Client: The target is a bacterial HTH arsR-type domain-containing protein.

Target sequence: MNSIFKALADPTRRKVLELLRERPMTAGELADRFPVSRPTMSAHFAVLKEADLIDSLKIGTTITYQLKLTVLEDALLGFARLFSPTAEEPATPRTDPTPPQEGTTK

Starting binder: DPIKRHMRRQLARYIARARRVGDPEALRLFEEYARRFDAARTDDERERLIDEAVAEARAEARRRGAPESGLAVRYYRHLRSQLRFLLRLRRAAQ

Predicted complex (target, then binder):
Amino acid sequence: MNSIFKALADPTRRKVLELLRERPMTAGELADRFPVSRPTMSAHFAVLKEADLIDSLKIGTTITYQLKLTVLEDALLGFARLFSPTAEEPATPRTDPTPPQEGTTK
Amino acid sequence: DPIKRHMRRQLARYIARARRVGDPEALRLFEEYARRFDAARTDDERERLIDEAVAEARAEARRRGAPESGLAVRYYRHLRSQLRFLLRLRRAAQ
């Protein structure tokens, strides 16, 4: 749980997740999208993997990364519930006690 | 086969998610295609199966009047994107 918050705290890692939401990418493709060193990108990938937000898969000699959409969605939904336990109440004003009916009668 | 293992892992996660949120239609679709992916023998079969899974999830959402942003449609489209990429990479490596 706290590893997911650590993972989401960095703007580079958030952009990596955004890119992987659209499609999988190779390690090289991801590294080329950012103006940082390859060791820095590898450290970012490690943090995301530790948080279980991405999978790595080797196809031939190529390392690929895939977003784990279930993990991301579970984390975001859980986080939202912490902030909104009382916001789920309807904000309906009490000045309209009776909704209009199909009130045409013959 | 790393691609088969990947698909099995993803579908197991999707099944657990569908149970947790109480989406029986998504659960049925995920369980059905988990069996069919496990039985698939070729990458062409896998590619056809994921296209079929997306189409069936979309058709089911339309039959229910439900949005195409529902669990089964979103997750199968995401899985399809992953599978197509991995299969393309495997074919290029052969």

Consultant: Every structure and binding outcome here comes from a prediction, not a measurement.

Client: The first step is His78→Phe in the binder's helix 4. The histidine rests on target Leu67 and Leu69 and hydrogen-bonds to the Leu67 backbone. What happens?

Consultant: The swap is predicted to strengthen binding, and it is kept. Phe78 gives up the hydrogen bond, holds both leucines and adds target Arg21. This patch probably values a nonpolar ring above that bond.

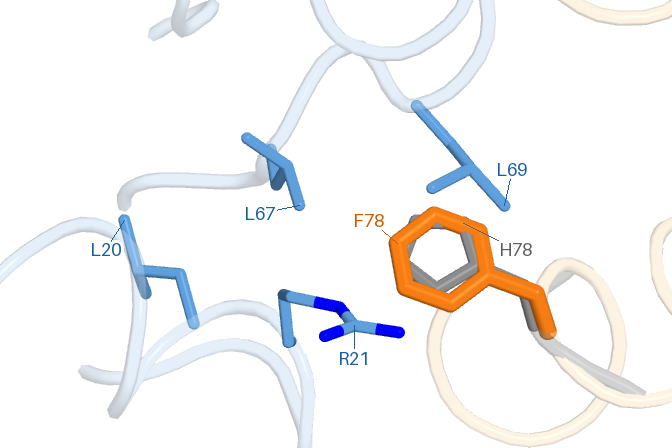
His78→Phe, with the old side chain gray, the new one orange, and target Leu20, Arg21, Leu67 and Leu69 blue. Only one of the repeated predictions is pictured each time, with dashes for its possible hydrogen bonds; some don't hold up in repeat predictions, and the text doesn't count them.

Client: From there, what about Tyr14→Ser/Ser81→His/Leu89→Trp? On the target, the tyrosine meets Thr70, the serine grazes the Glu22–Pro24 loop, and the leucine covers Ile59 and Thr62.

Consultant: Predicted affinity decreases sharply, and no reliable bound arrangement emerges. Lost packing or crowding by the larger side chains could be responsible, but the swaps cannot be separated.

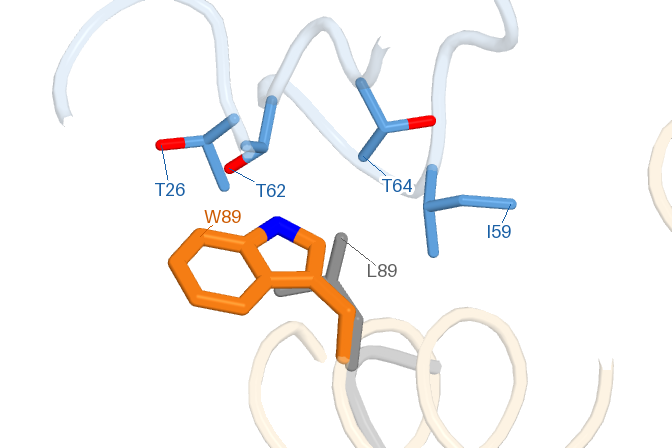
Leu89→Trp, overlaid on the earlier pose, beside target Thr26, Ile59, Thr62 and Thr64.

Client: And Arg9→Ala/Leu89→Pro/Ala93→Ser? Binder Arg9 brushes target Asp55, Leu89 lies on target Ile59 and Thr62, and Ala93 has no regular partner.

Consultant: This is expected to hurt badly, leaving no dependable pose. Proline may disrupt helix 4, though it is not tested alone.

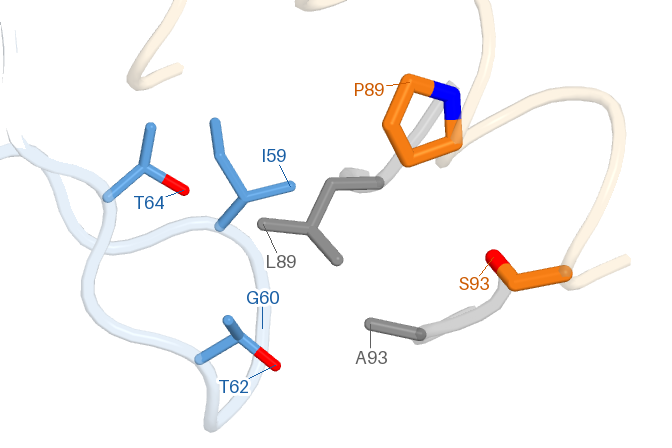
Leu89→Pro and Ala93→Ser near target Ile59, Gly60, Thr62 and Thr64.

Client: Next is His6→Met/Arg17→Ala/Leu89→Ala. The histidine touches target Leu57 and Gln66, the arginine forms a salt bridge with target Asp74, and the leucine meets target Ile59 and Thr62.

Consultant: The modelled interaction gets weaker. Met6 keeps the same partners, but the alanines hardly reach the target, and binder Phe85 loses target Met25. Losing the bridge and packing is a plausible cause.

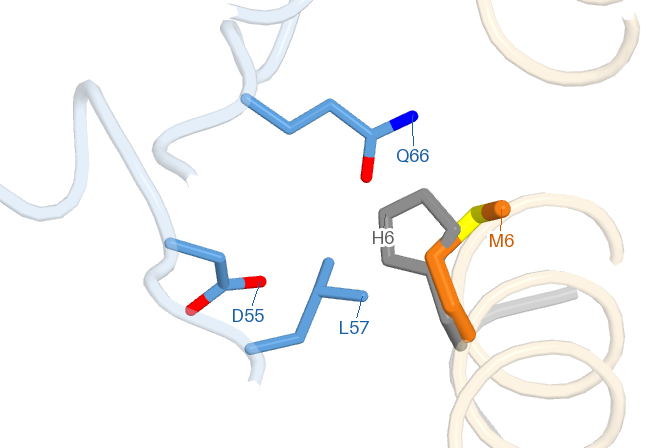
His6→Met beside target Asp55, Leu57 and Gln66.

Client: What about Ser81→Val alone, where the serine only skims target Glu22, Arg23 and Pro24?

Consultant: It is predicted to be very damaging, with no trustworthy pose. Such light contacts don't explain this, though a polar side chain may matter beside that loop.

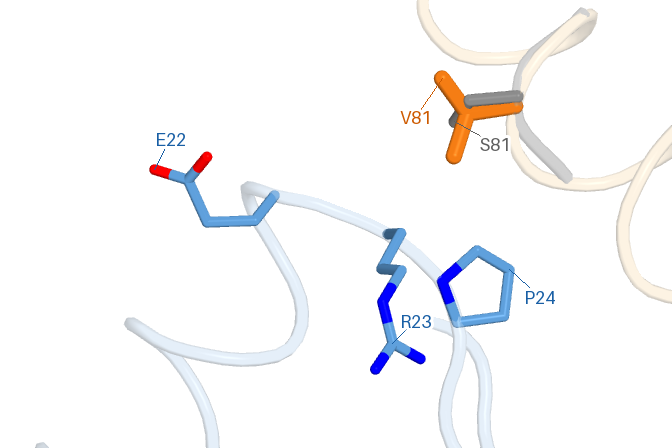
Ser81→Val, overlaid on the earlier pose, with target Glu22, Arg23 and Pro24.

Client: How does Arg20→Lys/Gln82→Leu/Phe85→Gln fare? On the target, the arginine pairs with Asp74, the glutamine touches Pro24 and Gln66 and bonds to the Leu67 backbone, and the phenylalanine covers Pro24, Met25 and Thr64.

Consultant: It is predicted to be tolerated, without gain, so the best design so far still carries only Phe78 as a change. The bridge and backbone bond disappear, and Gln85 retains just target Pro24. New links may compensate: binder His6 hydrogen-bonds to target Gln66, and binder Arg9 pairs with target Asp55.

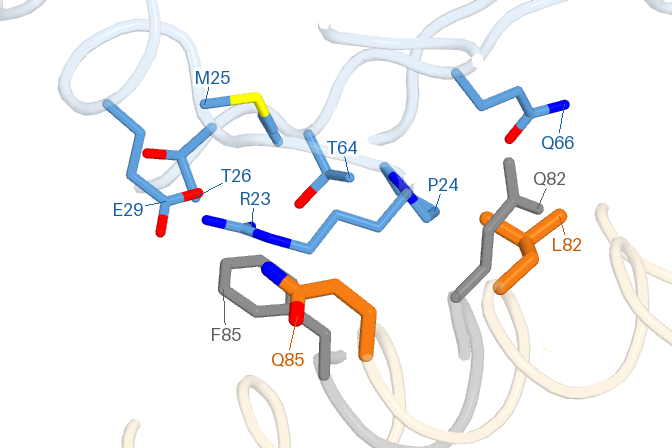
Phe85→Gln and Gln82→Leu with target residues including Pro24, Met25, Thr64 and Gln66.

Client: In helix 1, Arg13 lies against target Lys68, another positive charge. What does Arg13→Asp do?

Consultant: Predicted affinity increases, and the swap is carried forward. Asp13 contacts target Thr70, while binder Arg9 gains a salt bridge to target Asp55. Relief of charge repulsion is the likely reason.

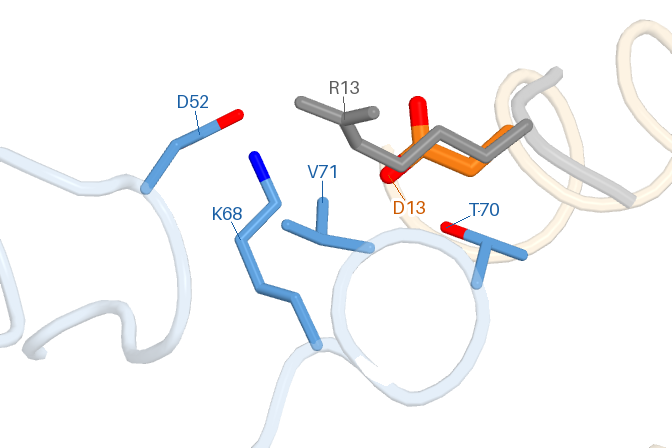
Arg13→Asp among target Asp52, Lys68, Thr70 and Val71.

Client: Then comes His6→Asn/Gln10→Asn/Arg17→Tyr. The histidine sits on target Leu57 and Gln66, the glutamine grazes target Leu67, and the arginine bridges to target Asp74.

Consultant: Together they are expected to help, and all are kept. Binder Asn6, Asn10 and Gln82 now hydrogen-bond to target Gln66, with Gln82 releasing the target backbone. Tyr17 trades the bridge for packing against target Thr70 and Asp74. Amides both donate and accept hydrogen bonds, so that network may suit Gln66, but no single swap can be credited.

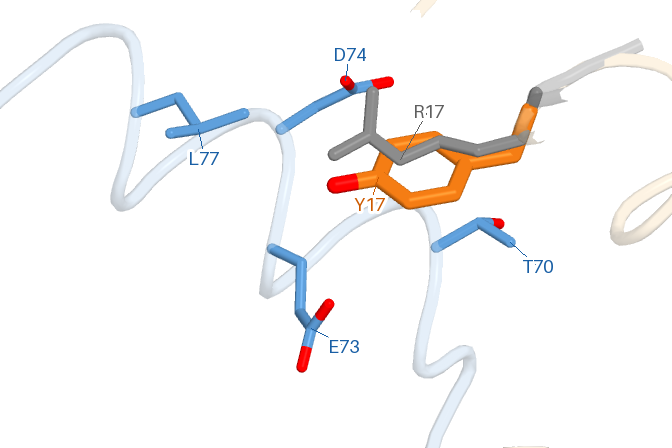
Arg17→Tyr beside target Thr70, Glu73, Asp74 and Leu77.

Client: What of Pro2→Phe/Asn6→Ser/Asp13→Tyr? On the target, the proline brushes Leu57, the asparagine touches Leu57 and bonds to Gln66, and the aspartate now skims Lys68 and Thr70.

Consultant: The modelled interaction gets much weaker, and the binder's placement is uncertain. Serine may be too short to reach target Gln66, or the new rings may not fit.

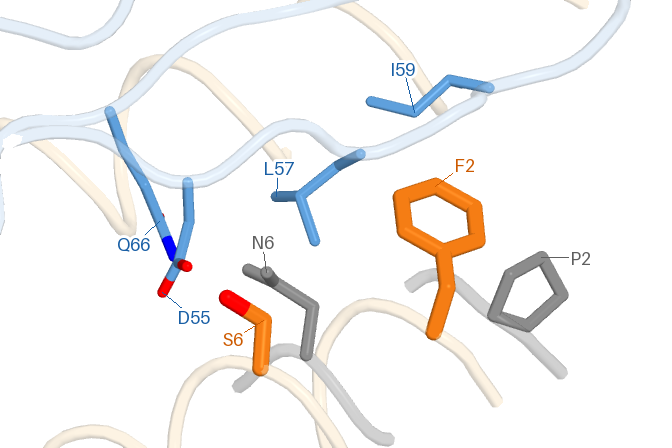
Asn6→Ser and Pro2→Phe near target Asp55, Leu57, Ile59 and Gln66.

Client: And Phe85→Ile, replacing the ring that spans target Pro24, Met25 and Thr64?

Consultant: That is predicted to weaken binding. Ile85 reaches only Pro24, suggesting that a shorter, branched side chain cannot cover the patch. Binder Arg9 also comes near the like-charged target Lys68.

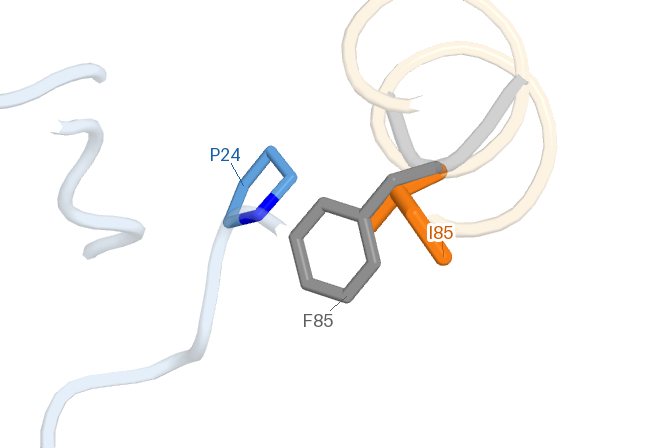
Phe85→Ile at target Pro24, with the old binder overlaid on the new pose.

Client: Its neighbor Leu86 rests on target Leu57 and Ile59. How about Leu86→Phe?

Consultant: This is predicted to be advantageous, giving a new best design so far. Phe86 keeps both contacts and adds target Pro24 and Gln66. The broader ring seems to fill the space between the target's strands and loop.

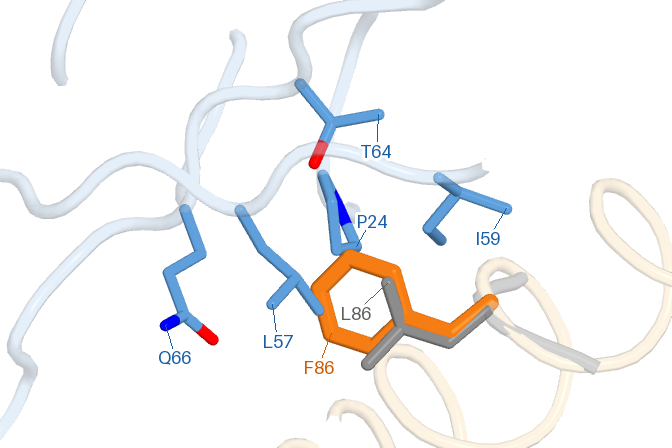
Leu86→Phe, with the old binder overlaid on the new pose, among target Pro24, Leu57, Ile59, Thr64 and Gln66.

Client: The next step is Asn6→His/Asn10→Gln/Phe86→Leu. Both asparagines bond to target Gln66, and the ring has the contacts you just described.

Consultant: Predicted affinity decreases. Binder positions 6, 10 and 82 stop hydrogen-bonding to Gln66, and Leu86 touches only target Leu57 and Ile59. Restoring these starting residues apparently undoes earlier gains.

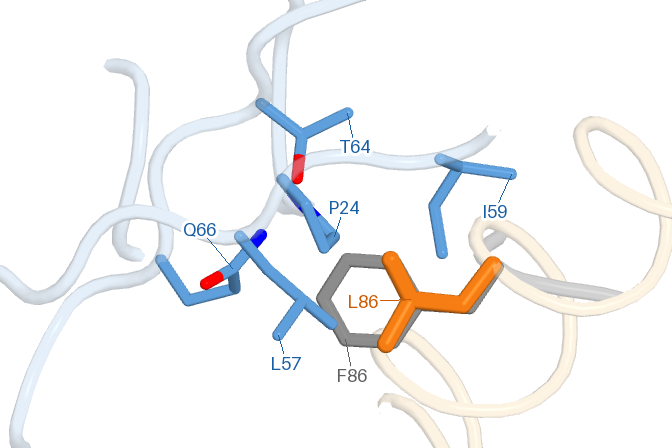
Phe86→Leu among target Pro24, Leu57, Ile59, Thr64 and Gln66.

Client: What about Phe85→Leu/Phe86→Pro/Arg90→Ala? The rings cover target Pro24 and the adjoining strands, while the arginine just reaches target Ile59.

Consultant: The combination is expected to hurt. Leu85 keeps its predecessor's partners and Ala90 stays peripheral, but Pro86 retains only target Leu57, and binder Ile3 loses target Ile59. Reduced packing and helix strain from proline are plausible causes.

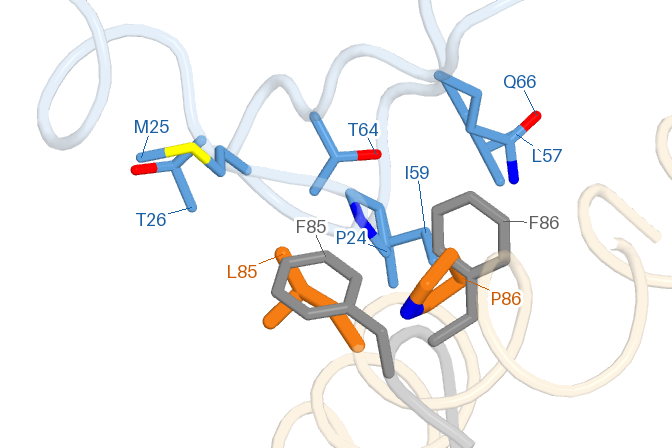
Phe85→Leu and Phe86→Pro with target residues including Pro24, Met25, Leu57, Ile59 and Thr64.

Client: And Tyr14→Trp/Phe86→Tyr/Leu89→Gln? On the target, the tyrosine touches Thr70, the phenylalanine Pro24, Leu57, Ile59 and Gln66, and the leucine Ile59 and Thr62.

Consultant: These swaps are predicted to weaken binding. Trp14 stays on Thr70 and Tyr86 hydrogen-bonds to Gln66, but binder Gln82 loses its own bond there, and Gln89 makes only faint contact. Extra polarity may suit this largely nonpolar surface poorly.

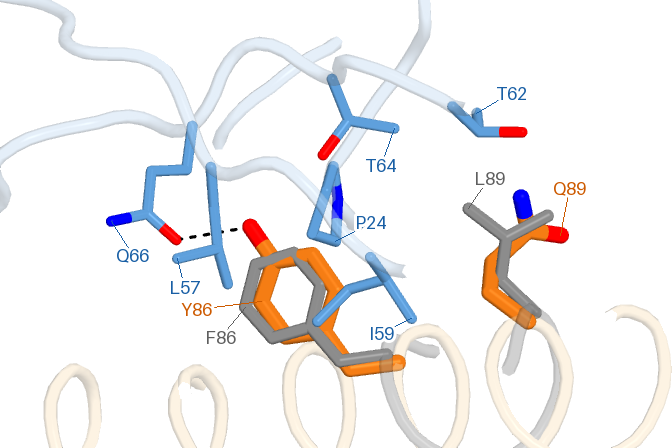
Phe86→Tyr and Leu89→Gln near target Pro24, Leu57, Ile59, Thr62, Thr64 and Gln66.

Client: Now Tyr76→Leu/Ser81→Thr/Ala93→Asn. The serine currently hydrogen-bonds to the backbone of target Glu22, and the other two have no lasting target contact.

Consultant: The modelled interaction gets stronger, so all three stay. Asn93 bonds to the backbone of target Ile59, Thr81 merely brushes the target's Glu22–Pro24 loop, and Leu76 remains off the interface. The new bond may anchor the helix end, though its effect isn't isolated. Threonine resembles valine in shape, which hints that the hydroxyl matters at position 81.

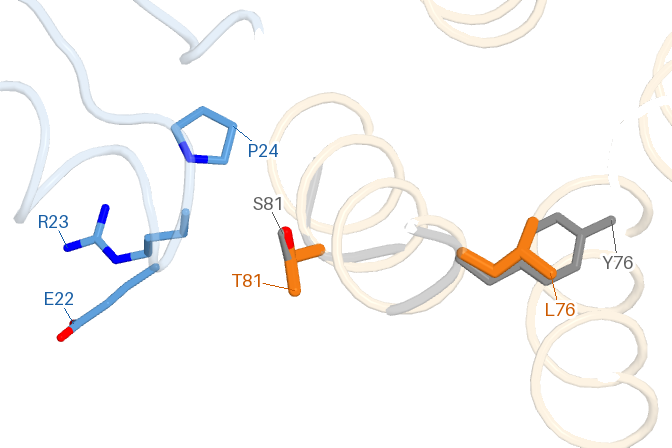
Ser81→Thr and Tyr76→Leu, with the old binder overlaid on the new pose, and target Glu22, Arg23 and Pro24.

Client: How does Tyr14→Arg/Tyr75→Trp/Asn93→Glu compare? Both tyrosines touch target Thr70, Tyr75 also meets target Leu69 and bonds to target Glu73, and Asn93 holds that backbone.

Consultant: Predicted affinity decreases greatly. Arg14 makes little contact, and Trp75 loses Leu69 and the Glu73 bond. Glu93 finds hydrogen bonds to target Thr61 and Thr62, but these apparently cannot offset losing the tyrosines.

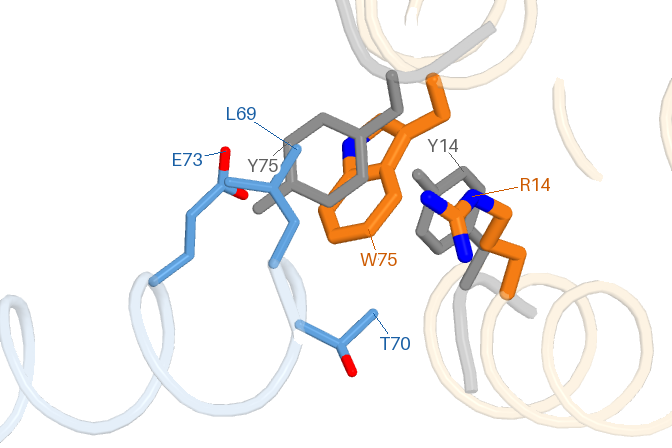
Tyr75→Trp and Tyr14→Arg beside target Leu69, Thr70 and Glu73.

Client: What about Phe78→Trp, where the ring lies against target Arg21, Leu67 and Leu69?

Consultant: It is predicted to be damaging. Trp78 keeps the leucines but loses Arg21, so the larger ring probably fits less well.

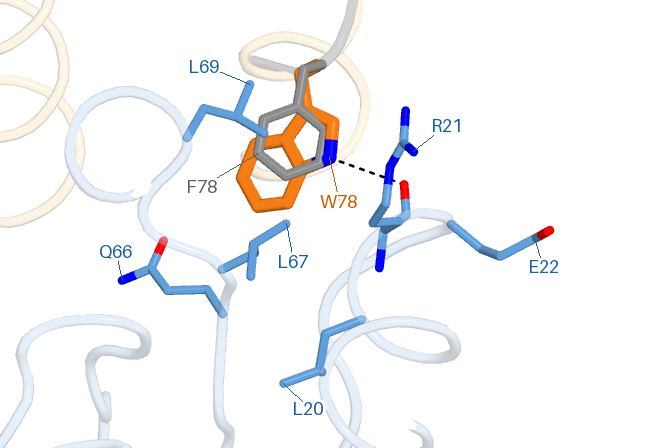
Phe78→Trp among target Leu20, Arg21, Glu22, Gln66, Leu67 and Leu69.

Client: Which design comes out best overall?

Consultant: The one with His6→Asn/Gln10→Asn/Arg13→Asp/Arg17→Tyr/Tyr76→Leu/His78→Phe/Ser81→Thr/Leu86→Phe/Ala93→Asn. Its predicted binding is far stronger than the starting design's, and its interface is modelled with confidence.

Its sequence: DPIKRNMRRNLADYIAYARRVGDPEALRLFEEYARRFDAARTDDERERLIDEAVAEARAEARRRGAPESGLAVRYLRFLRTQLRFFLRLRRANQ

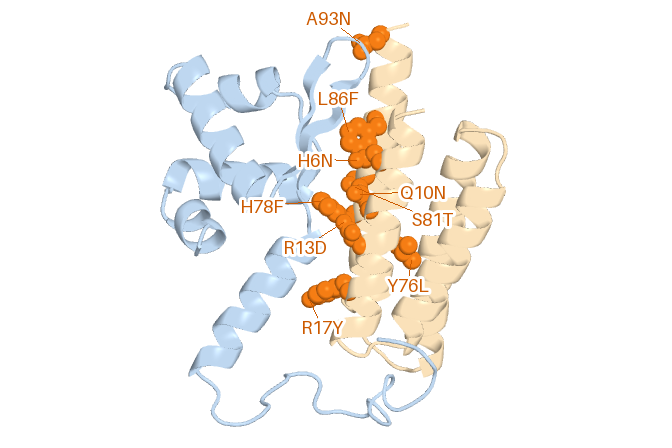
The whole final complex, with the target pale blue, the binder pale orange and side chains changed from the start as orange spheres.

Client: So what does this target want from a binder?

Consultant: The predictions favor nonpolar packing from helix 4: phenylalanine at 78 against target Arg21, Leu67 and Leu69, phenylalanines at 85 and 86 across target Pro24 and the strands, and leucine at 89 on target Ile59 and Thr62. Binder tyrosines at 14, 17 and 75 cover the target helix around Thr70.

Around that core, they favor amides at binder positions 6, 10 and 82 bonding to target Gln66, asparagine at 93 reaching the target backbone, and serine or threonine at 81, though much of this evidence comes from combined swaps. Binder Arg9, Arg20 and Arg74 pair with target Asp55, Asp74 and Glu73, respectively.

They disfavor a positive charge at binder position 13 beside target Lys68, tryptophan at 78, valine at 81 and isoleucine at 85. Less directly, they also argue against prolines in helix 4 and against small or polar replacements for binder Leu89.